A patch of aromatic and aliphatic side chains on β-strands, bordered by largely polar loops, sets a binder two tasks: cover the greasy surface, and leave no polar group buried without a partner. Here the patch belongs to a DUF4377 domain-containing protein from Xanthocytophaga, and the binder is a nanobody. All structures and binding outcomes below are predicted, and none is measured.

Target sequence: MKIKIVTIVALALYLCGCKKEEKQPEYGCDSPVLSTVRDVPGVLYYNKANNNISLVTQAGSIFGFYQVCNPEYEQFEQLNYKTQDSIPVLFDGQLKASEPQMSPAVYTYYTITILSISKR

Starting nanobody: QVQLVESGGGLVQPGGSLRLSCAASGFTFSDYLSSWVRQAPGEGFEWVSSIFPGGTTLDGDSAKGRFTTSRDDAKNTLYLQMSNLQPEDTGVYYCATDTGEDDNFGRFSWGQGTQVTVSS

A model of the two together, with the target as the first chain:
């Protein structure tokens, strides 16, 4: 019966420390965390047309544009962001790769899972 | 249809001033984040400034102290007032608006640019 050989090979690959299949996508909110940032000043911007939250930040001449992964997080509701033009904020979050952009990289694009955010 | 048209570029001497305009149409300009971006000859793109709904600005290092970004939502127009211009400021100046377009050119819609040349 050849079933034993196939099962043993599959189990052996698993048990011999064959690298786990990477289940996370290369970019987006379910992708690996690239880095964690804390106490970052920025501006919360709600894009009504696309119904998304972005955080805009600056490091020297570099302009960061972070699309928020967890807009349902309770601290966003407390900001009442949908009724405001823009909100100066201080945030902590987990940066993740964004979808590749075809245009020249004017902004540094990430997606971000917010760990903490407050009005400043 | 989204349209952004820059104007007001030209030839100026070092220390001079220019005011750039960007006329927007095809969307509710007042609801969107808009930016000035420039490209010097043979260089990549450089972020100059951004302006949020409601008029809050975020300026790059090249703009601080010399350039002022403003908007007139009644006229659907973005402005860049440039002063004390130097040869390093030579380039094509673009306006870009976060319209959230889903295409191969990324999230921002861009104008065609206006040339600024600072030379003796």
């Amino acid at each position: 019966m050849k079933i034993k050989i196939v099962t043993i090979v599959a189990l052996a690959l698993y048990l011999c420390g064959c690298k786990k299949e990477e289940k996370q996508p290369e970019y987006g909110c379910d992708s690996p965390v690239l880095s964690t940032v804390r106490d970052v000043p920025g501006v919360l911007y709600y894009n009504k047309a696309n119904n998304n939250i972005s955080l805009v930040t600056q490091a020297g001449s570099i302009f960061g544009f972070y699309q928020v992964c967890n807009p349902e997080y309770e601290q966003f509701e407390q900001l009442n962001y949908k009724t405001q033009d823009s909100i100066p904020v201080l945030f902590d979050g987990q940066l993740k790769a964004s979808e590749p952009q075809m245009s020249p990289a004017v902004y540094t694009y990430y997606t971000i899972t917010i760990l903490s955010i407050s009005k400043r | 249809q989204v349209q952004l048209v820059e104007s007001g570029g030209g030839l100026v001497q070092p220390g001079g001033s220019l005011r750039l305009s960007c006329a927007a149409s095809g969307f509710t300009f007042s609801d969107y984040l808009s930016s000035w971006v420039r490209q010097a000859p043979g260089e990549g793109f450089e972020w100059v400034s951004s302006i949020f709904p409601g008029g809050t600005t975020l300026d790059g290092d090249s703009a601080k102290g010399r350039f002022t970004t403003s908007r007139d939502d009644a006229k659907n127009t973005l402005y860049l007032q440039m002063s004390n211009l130097q040869p390093e400021d030579t380039g094509v100046y673009y306006c870009a608006t976060d319209t959230g377009e889903d295409d191969n050119f990324g999230r921002f819609s861009w104008g065609q640019g206006t040339q600024v040349t600072v030379s003796s």

Numbering runs sequentially along each chain and follows no antibody scheme. Every mutation is in the binder, made on the best design so far, called the parent.

Step 1 is L33→E/T99→I/F105→M. In CDR1, L33 lies against target Y45 and hydrogen-bonds to it through the backbone; in CDR3, T99 and F105 graze target N50 and M102 respectively. Predicted binding is greatly reduced, and the variant cannot be placed with confidence. A carboxylate forced against an aromatic surface is a plausible cause, though it is not tested alone.

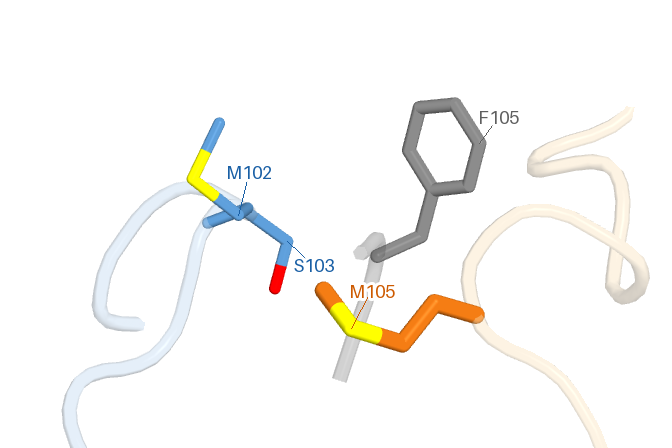
F105→M near target M102 and S103, overlaid on the parent's pose, with the old side chain gray, the new one orange and target residues blue. Here and below, any dashes link polar atoms that lie close in one sampled model; only those that persist from model to model count as bonds in the text.

Step 2, F52→I/P53→Y, changes CDR2, where F52 covers target V43, Y45, V56 and S86, and P53 rests on target Y45 and D85. The pair is predicted to be severely damaging. No reliable complex emerges; perhaps a branched side chain followed by a bulky ring distorts the turn.

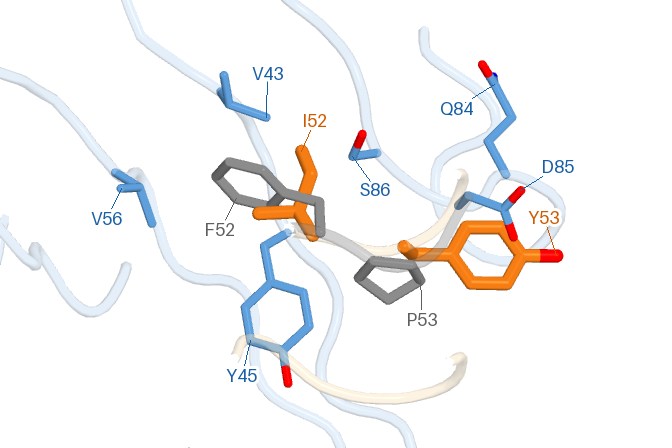
F52→I/P53→Y overlaid on the parent's pose, near target V43, Y45, V56 and D85.

Step 3 is F52→G/D98→Q. Besides that same ring, it replaces CDR3's D98, which touches and hydrogen-bonds to target Y45 and has a backbone hydrogen bond to target N47. The variant is expected to be a much weaker binder, and its placement is uncertain. Glycine probably leaves hydrophobic surface uncovered.

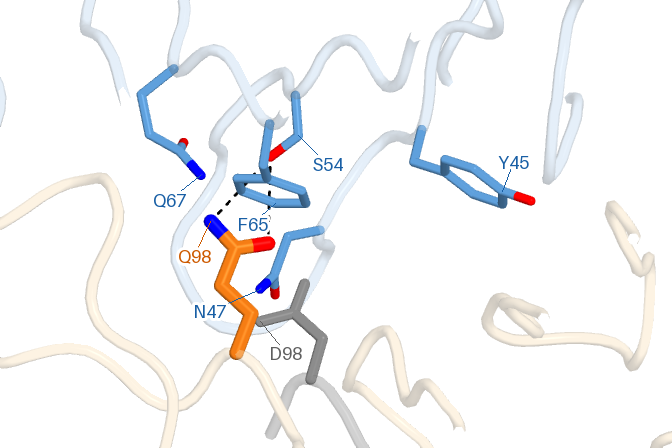
D98→Q with target Y45, N47 and F65.

Step 4 makes T99→Q/D103→Y/N104→G in CDR3. T99 brushes target N50, D103 has no consistent partner, and N104 leans on target M102. Predicted binding is essentially unchanged, so the start remains the parent. The new residues only skim target A49, E99 and P100, while binder W47 gains target Y107. These loop positions seem to contribute little.

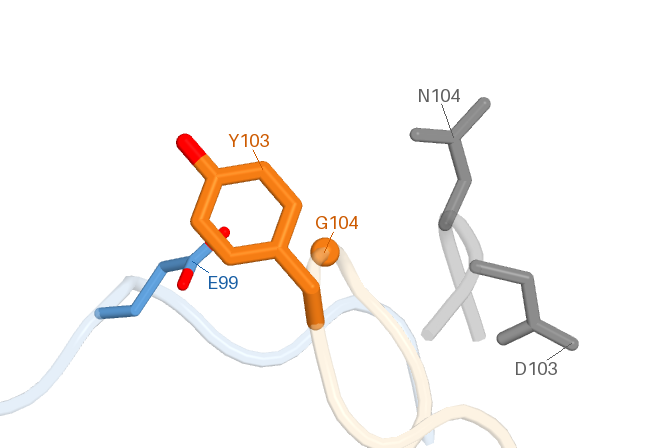
D103→Y/N104→G beside target E99, with the parent overlaid on the new pose.

Step 5, D98→L/F108→M, replaces the aspartate bonded to target Y45 and N47 and a CDR3 ring lying on target F65 and Y107. Predicted binding is improved, and this becomes the parent. L98 now meets target F65, and M108 keeps target Y107. Binder D31 gains a backbone hydrogen bond to target Y45 and contact with A49, and binder L33 reaches target F63. Nonpolar packing may suit this aromatic cluster better than a charge, but either mutation could be responsible.

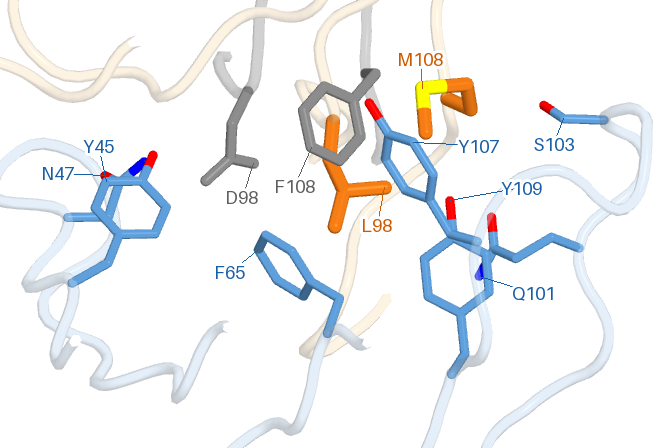
D98→L/F108→M among target Y45, N47, F65 and Y107.

Step 6 is G54→A/L58→Y in CDR2. Both old contacts are light: G54 with target D85, and L58 with target V56, Q58 and F63. The variant is far inferior by the score. A54 rests on target D85 with a backbone hydrogen bond, and Y58 meets target V43. These contacts do not explain the loss, though the turn may need glycine's backbone freedom.

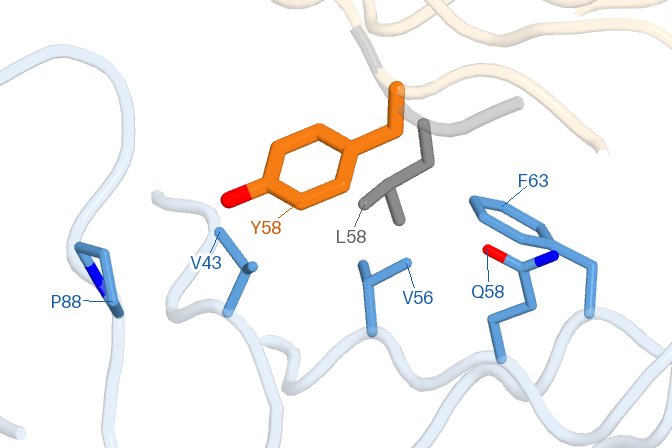
L58→Y near target V43, V56, Q58 and F63.

Step 7, D31→P/G54→T, alters that glycine along with D31, the partner of target Y45 and A49. Predicted binding is sharply reduced. T54 hydrogen-bonds to target D85 and S86, while P31 keeps target A49 but loses the bond to Y45. Restricting both loop backbones may cost more than the new bonds return.

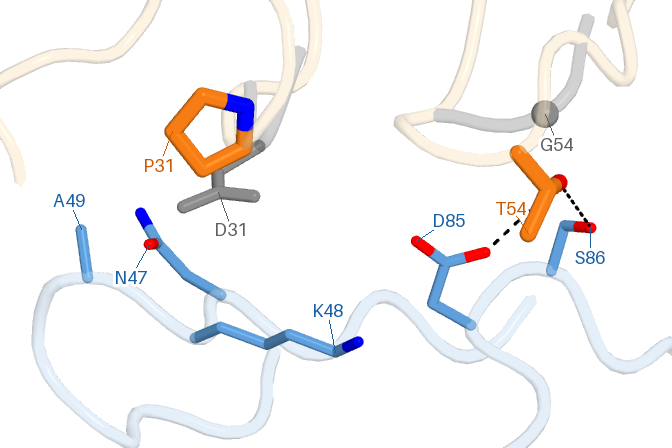
D31→P/G54→T with target K48, A49, D85 and S86.

Step 8 is D31→G/S50→A/P53→N. D31 contacts target Y45 and A49, S50 in CDR2 touches target F63, and P53 sits on target Y45 and D85. A much weaker binder is expected. A50 retains target F63, but G31 and N53 make only glancing contacts. Binder Y32 and F105 lose target N47 and S98 respectively, although binder G54 gains a backbone bond to target D85. Looser packing around target Y45 is a likely cost.

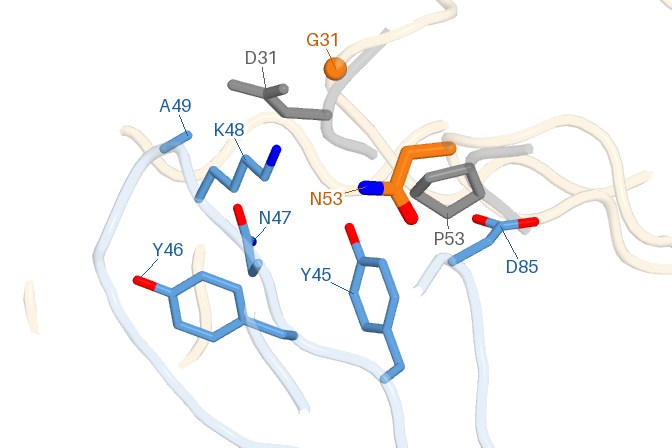
D31→G/P53→N near target Y45, N47, A49 and D85.

Step 9, L98→P/N104→Y, changes the leucine on target F65 and an asparagine just reaching target Q67. It is predicted to be damaging. P98 still meets target F65, and Y104 lies on target E99 with a backbone bond to Q67. Binder V37 gains target Y107, while binder F105 loses target S98. Proline may strain the base of CDR3, but the contacts give no clear answer.

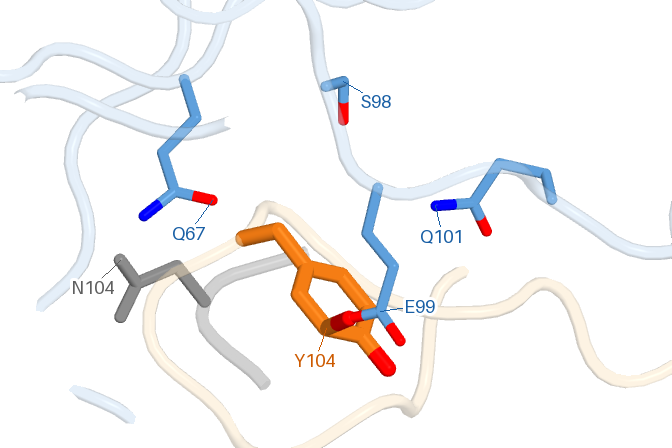
N104→Y beside target Q67, S98 and E99.

Step 10 exchanges two CDR2 side chains, F52→L/L58→F. F52 spans target V43, Y45, V56 and S86, whereas L58 only skims target V56, Q58 and F63. The variant is expected to be a stronger binder and is carried forward. L52 keeps all but target S86, and F58 settles on target V43, V56 and F63. Binder S35, W47 and T56 gain contacts with target Y107, S61 and S86 respectively, although CDR1 loses its backbone bonds to target Y45. Better hydrophobic coverage may outweigh those bonds.

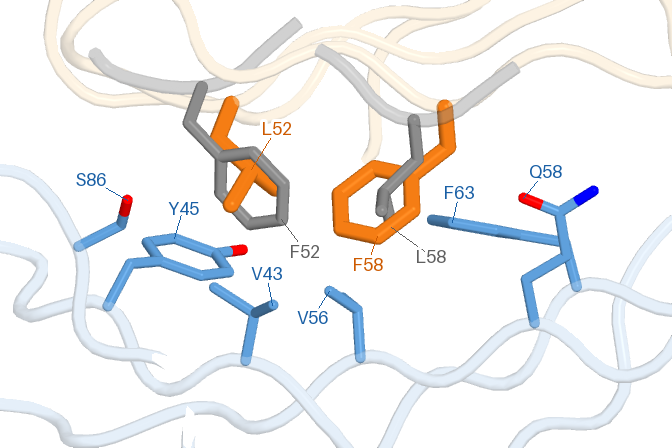
F52→L/L58→F over target V43, Y45, V56 and F63.

Step 11 is L33→P/S50→G. Both old residues touch target F63, and L33 also touches target Y45. By the score, the result is far inferior. P33 contacts target Y45 and F65, G50 has no lasting partner, and nearby contacts rearrange. Neither position now covers target F63, which plausibly accounts for the drop.

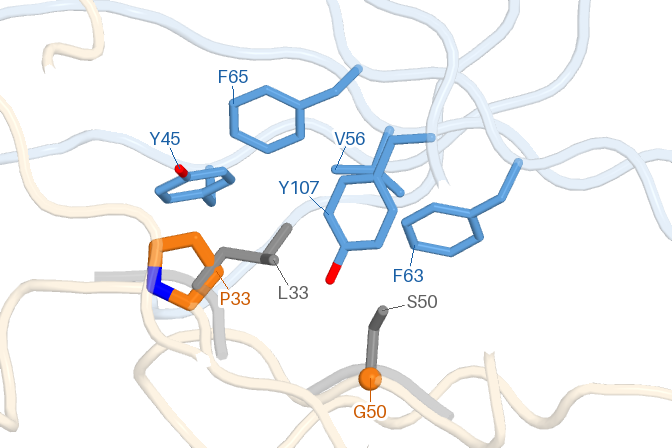
L33→P/S50→G with target Y45, F63 and F65.

Step 12, L52→F/M108→F, restores two starting residues where L52 meets target V43, Y45 and V56 and M108 meets target Y107. Predicted binding is greatly reduced. Both rings keep those partners, F52 adds target S86, and backbone bonds form to target Q101 and Y45. Binder S35 loses its packing against target Y107, however, and binder D61 its bond to target S61. The rigid rings may shift how the nanobody sits, though the contacts alone do not explain so large a loss.

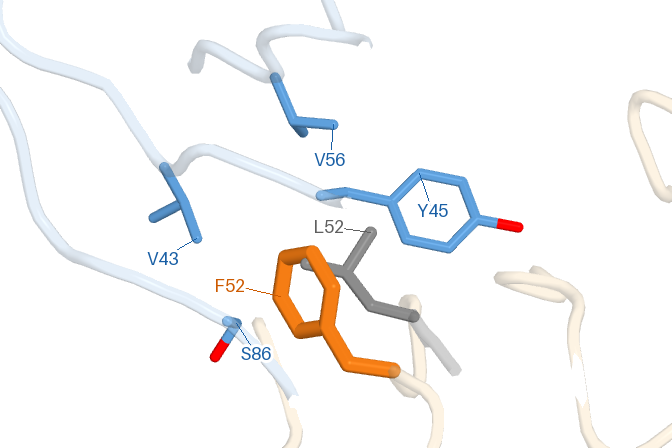
L52→F against target V43, Y45, V56 and S86.

Step 13 is T56→I/F58→L/F105→Y. T56 in CDR2 hydrogen-bonds to target S86, F58 covers target V43, V56 and F63, and F105 rests on target E99. The combination is predicted to be advantageous and becomes the parent. I56 fits against target V43, S86 and P88, L58 against target V56, Q58 and F63, and Y105 against target F65, Q67 and Y109. Binder L33 regains its backbone bond to target Y45, and CDR1 adds contacts with target N47 and A49. Isoleucine may take over the ring's coverage of target V43 while tyrosine finds aromatic neighbours, but their shares cannot be separated.

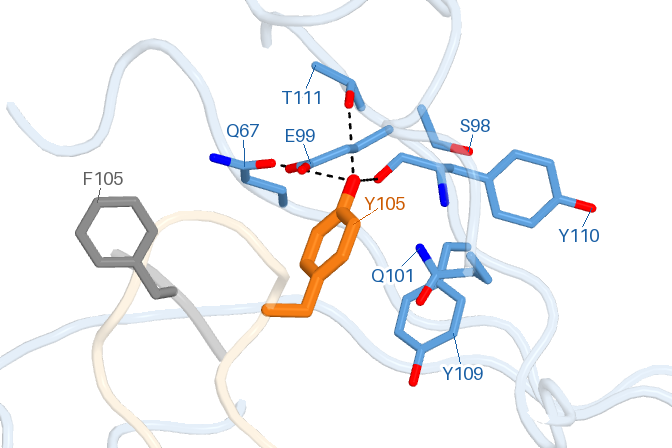
F105→Y near target Q67, E99 and Y109, with the parent overlaid on the new pose.

Step 14 makes L52→P/P53→F. L52 lies across target V43, Y45, V56 and S86, and P53 touches target Y45 while its backbone hydrogen-bonds to target S86. This is expected to be a far weaker binder. No dependable arrangement is found, possibly because moving the proline and adding a ring reshapes a closely fitted turn.

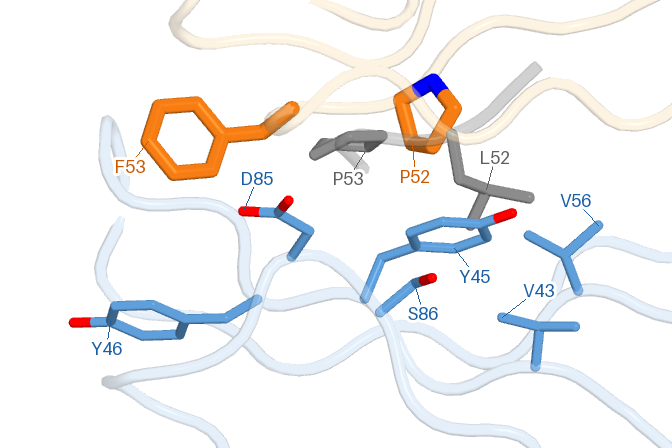
L52→P/P53→F with target V43, Y45, D85 and S86.

Step 15, G54→Q/G100→P, replaces glycines that graze target D85 and N50 respectively. It is predicted to be highly damaging. Q54 rests on target D85 and bonds to the backbone of target Y46, P100 meets target N50, and CDR3 gains further contacts. Meanwhile CDR1 loses interactions with target Y45, N47 and A49, suggesting that the local gains displace that loop.

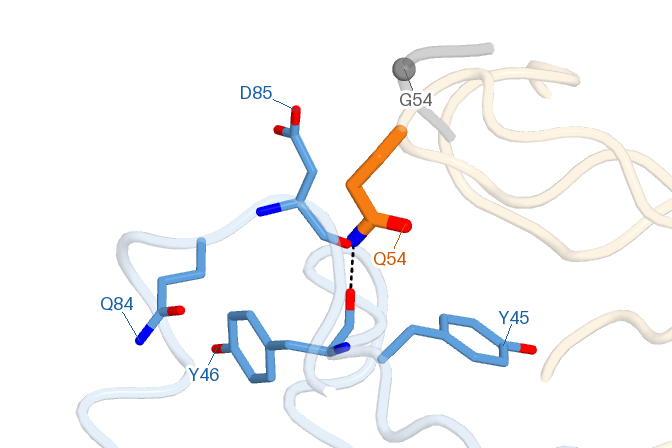
G54→Q near target Y46 and D85, with the parent overlaid on the new pose.

Step 16 is L33→G/G54→N/N104→Q. L33 covers target Y45, V56 and F63 and bonds to Y45 through its backbone; G54 and N104 lightly touch target D85 and E99 respectively. Predicted binding is steeply reduced, and no trustworthy complex results. Removing the leucine probably opens a central cavity, and the change at 54 may add strain.

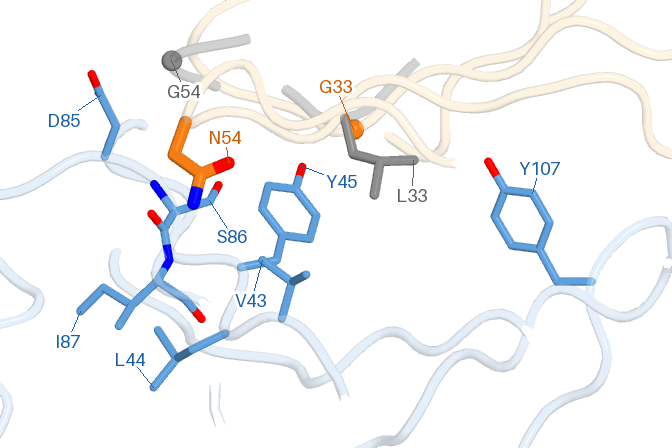
L33→G/G54→N overlaid on the parent's pose, near target V43, Y45, D85 and S86.

The best design is the parent from step 13, carrying F52→L/T56→I/D98→L/F105→Y/F108→M, with position 58 back at leucine. Its interface is confidently modelled, and it is expected to be a much stronger binder than the start.

Final nanobody: QVQLVESGGGLVQPGGSLRLSCAASGFTFSDYLSSWVRQAPGEGFEWVSSILPGGITLDGDSAKGRFTTSRDDAKNTLYLQMSNLQPEDTGVYYCATLTGEDDNYGRMSWGQGTQVTVSS

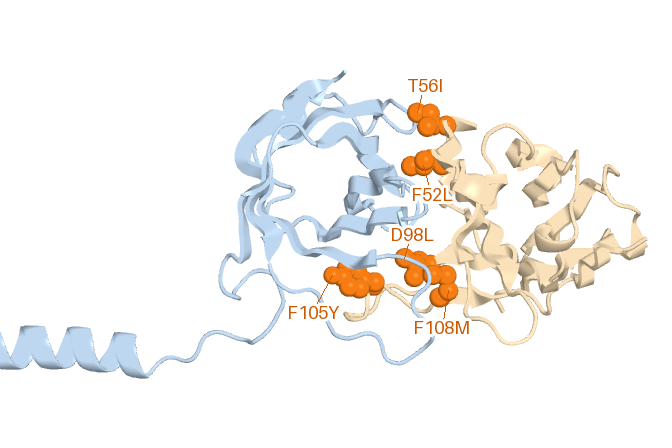
The final complex, with the target pale blue, the binder pale orange and side chains that differ from the start as orange spheres.

Against this target, the predictions favor aliphatic side chains over the hydrophobic strands. Binder L33, L52, I56 and L58 together cover target V43, Y45, V56 and F63, while binder L98, M108 and the aromatic Y105 cover target F65, Y107 and Y109. Framework V37, F45, W47 and W110, never varied here, extend the binder's nonpolar face. At the rim, binder D31, P53, D59 and D61 supply hydrogen bonds, largely through the backbone.

Because mutations always come in groups, the warnings are inferences. The predictions favor keeping the binder's L33, P53 and G54, since every variant that replaces one fares far worse. They disfavor charge at 33, and new glycines or prolines where the binder covers the aromatic patch. Extra hydrogen bonds near target D85 repeatedly accompany weaker predicted binding, so they appear to be a poor trade for loop shape and close hydrophobic fit.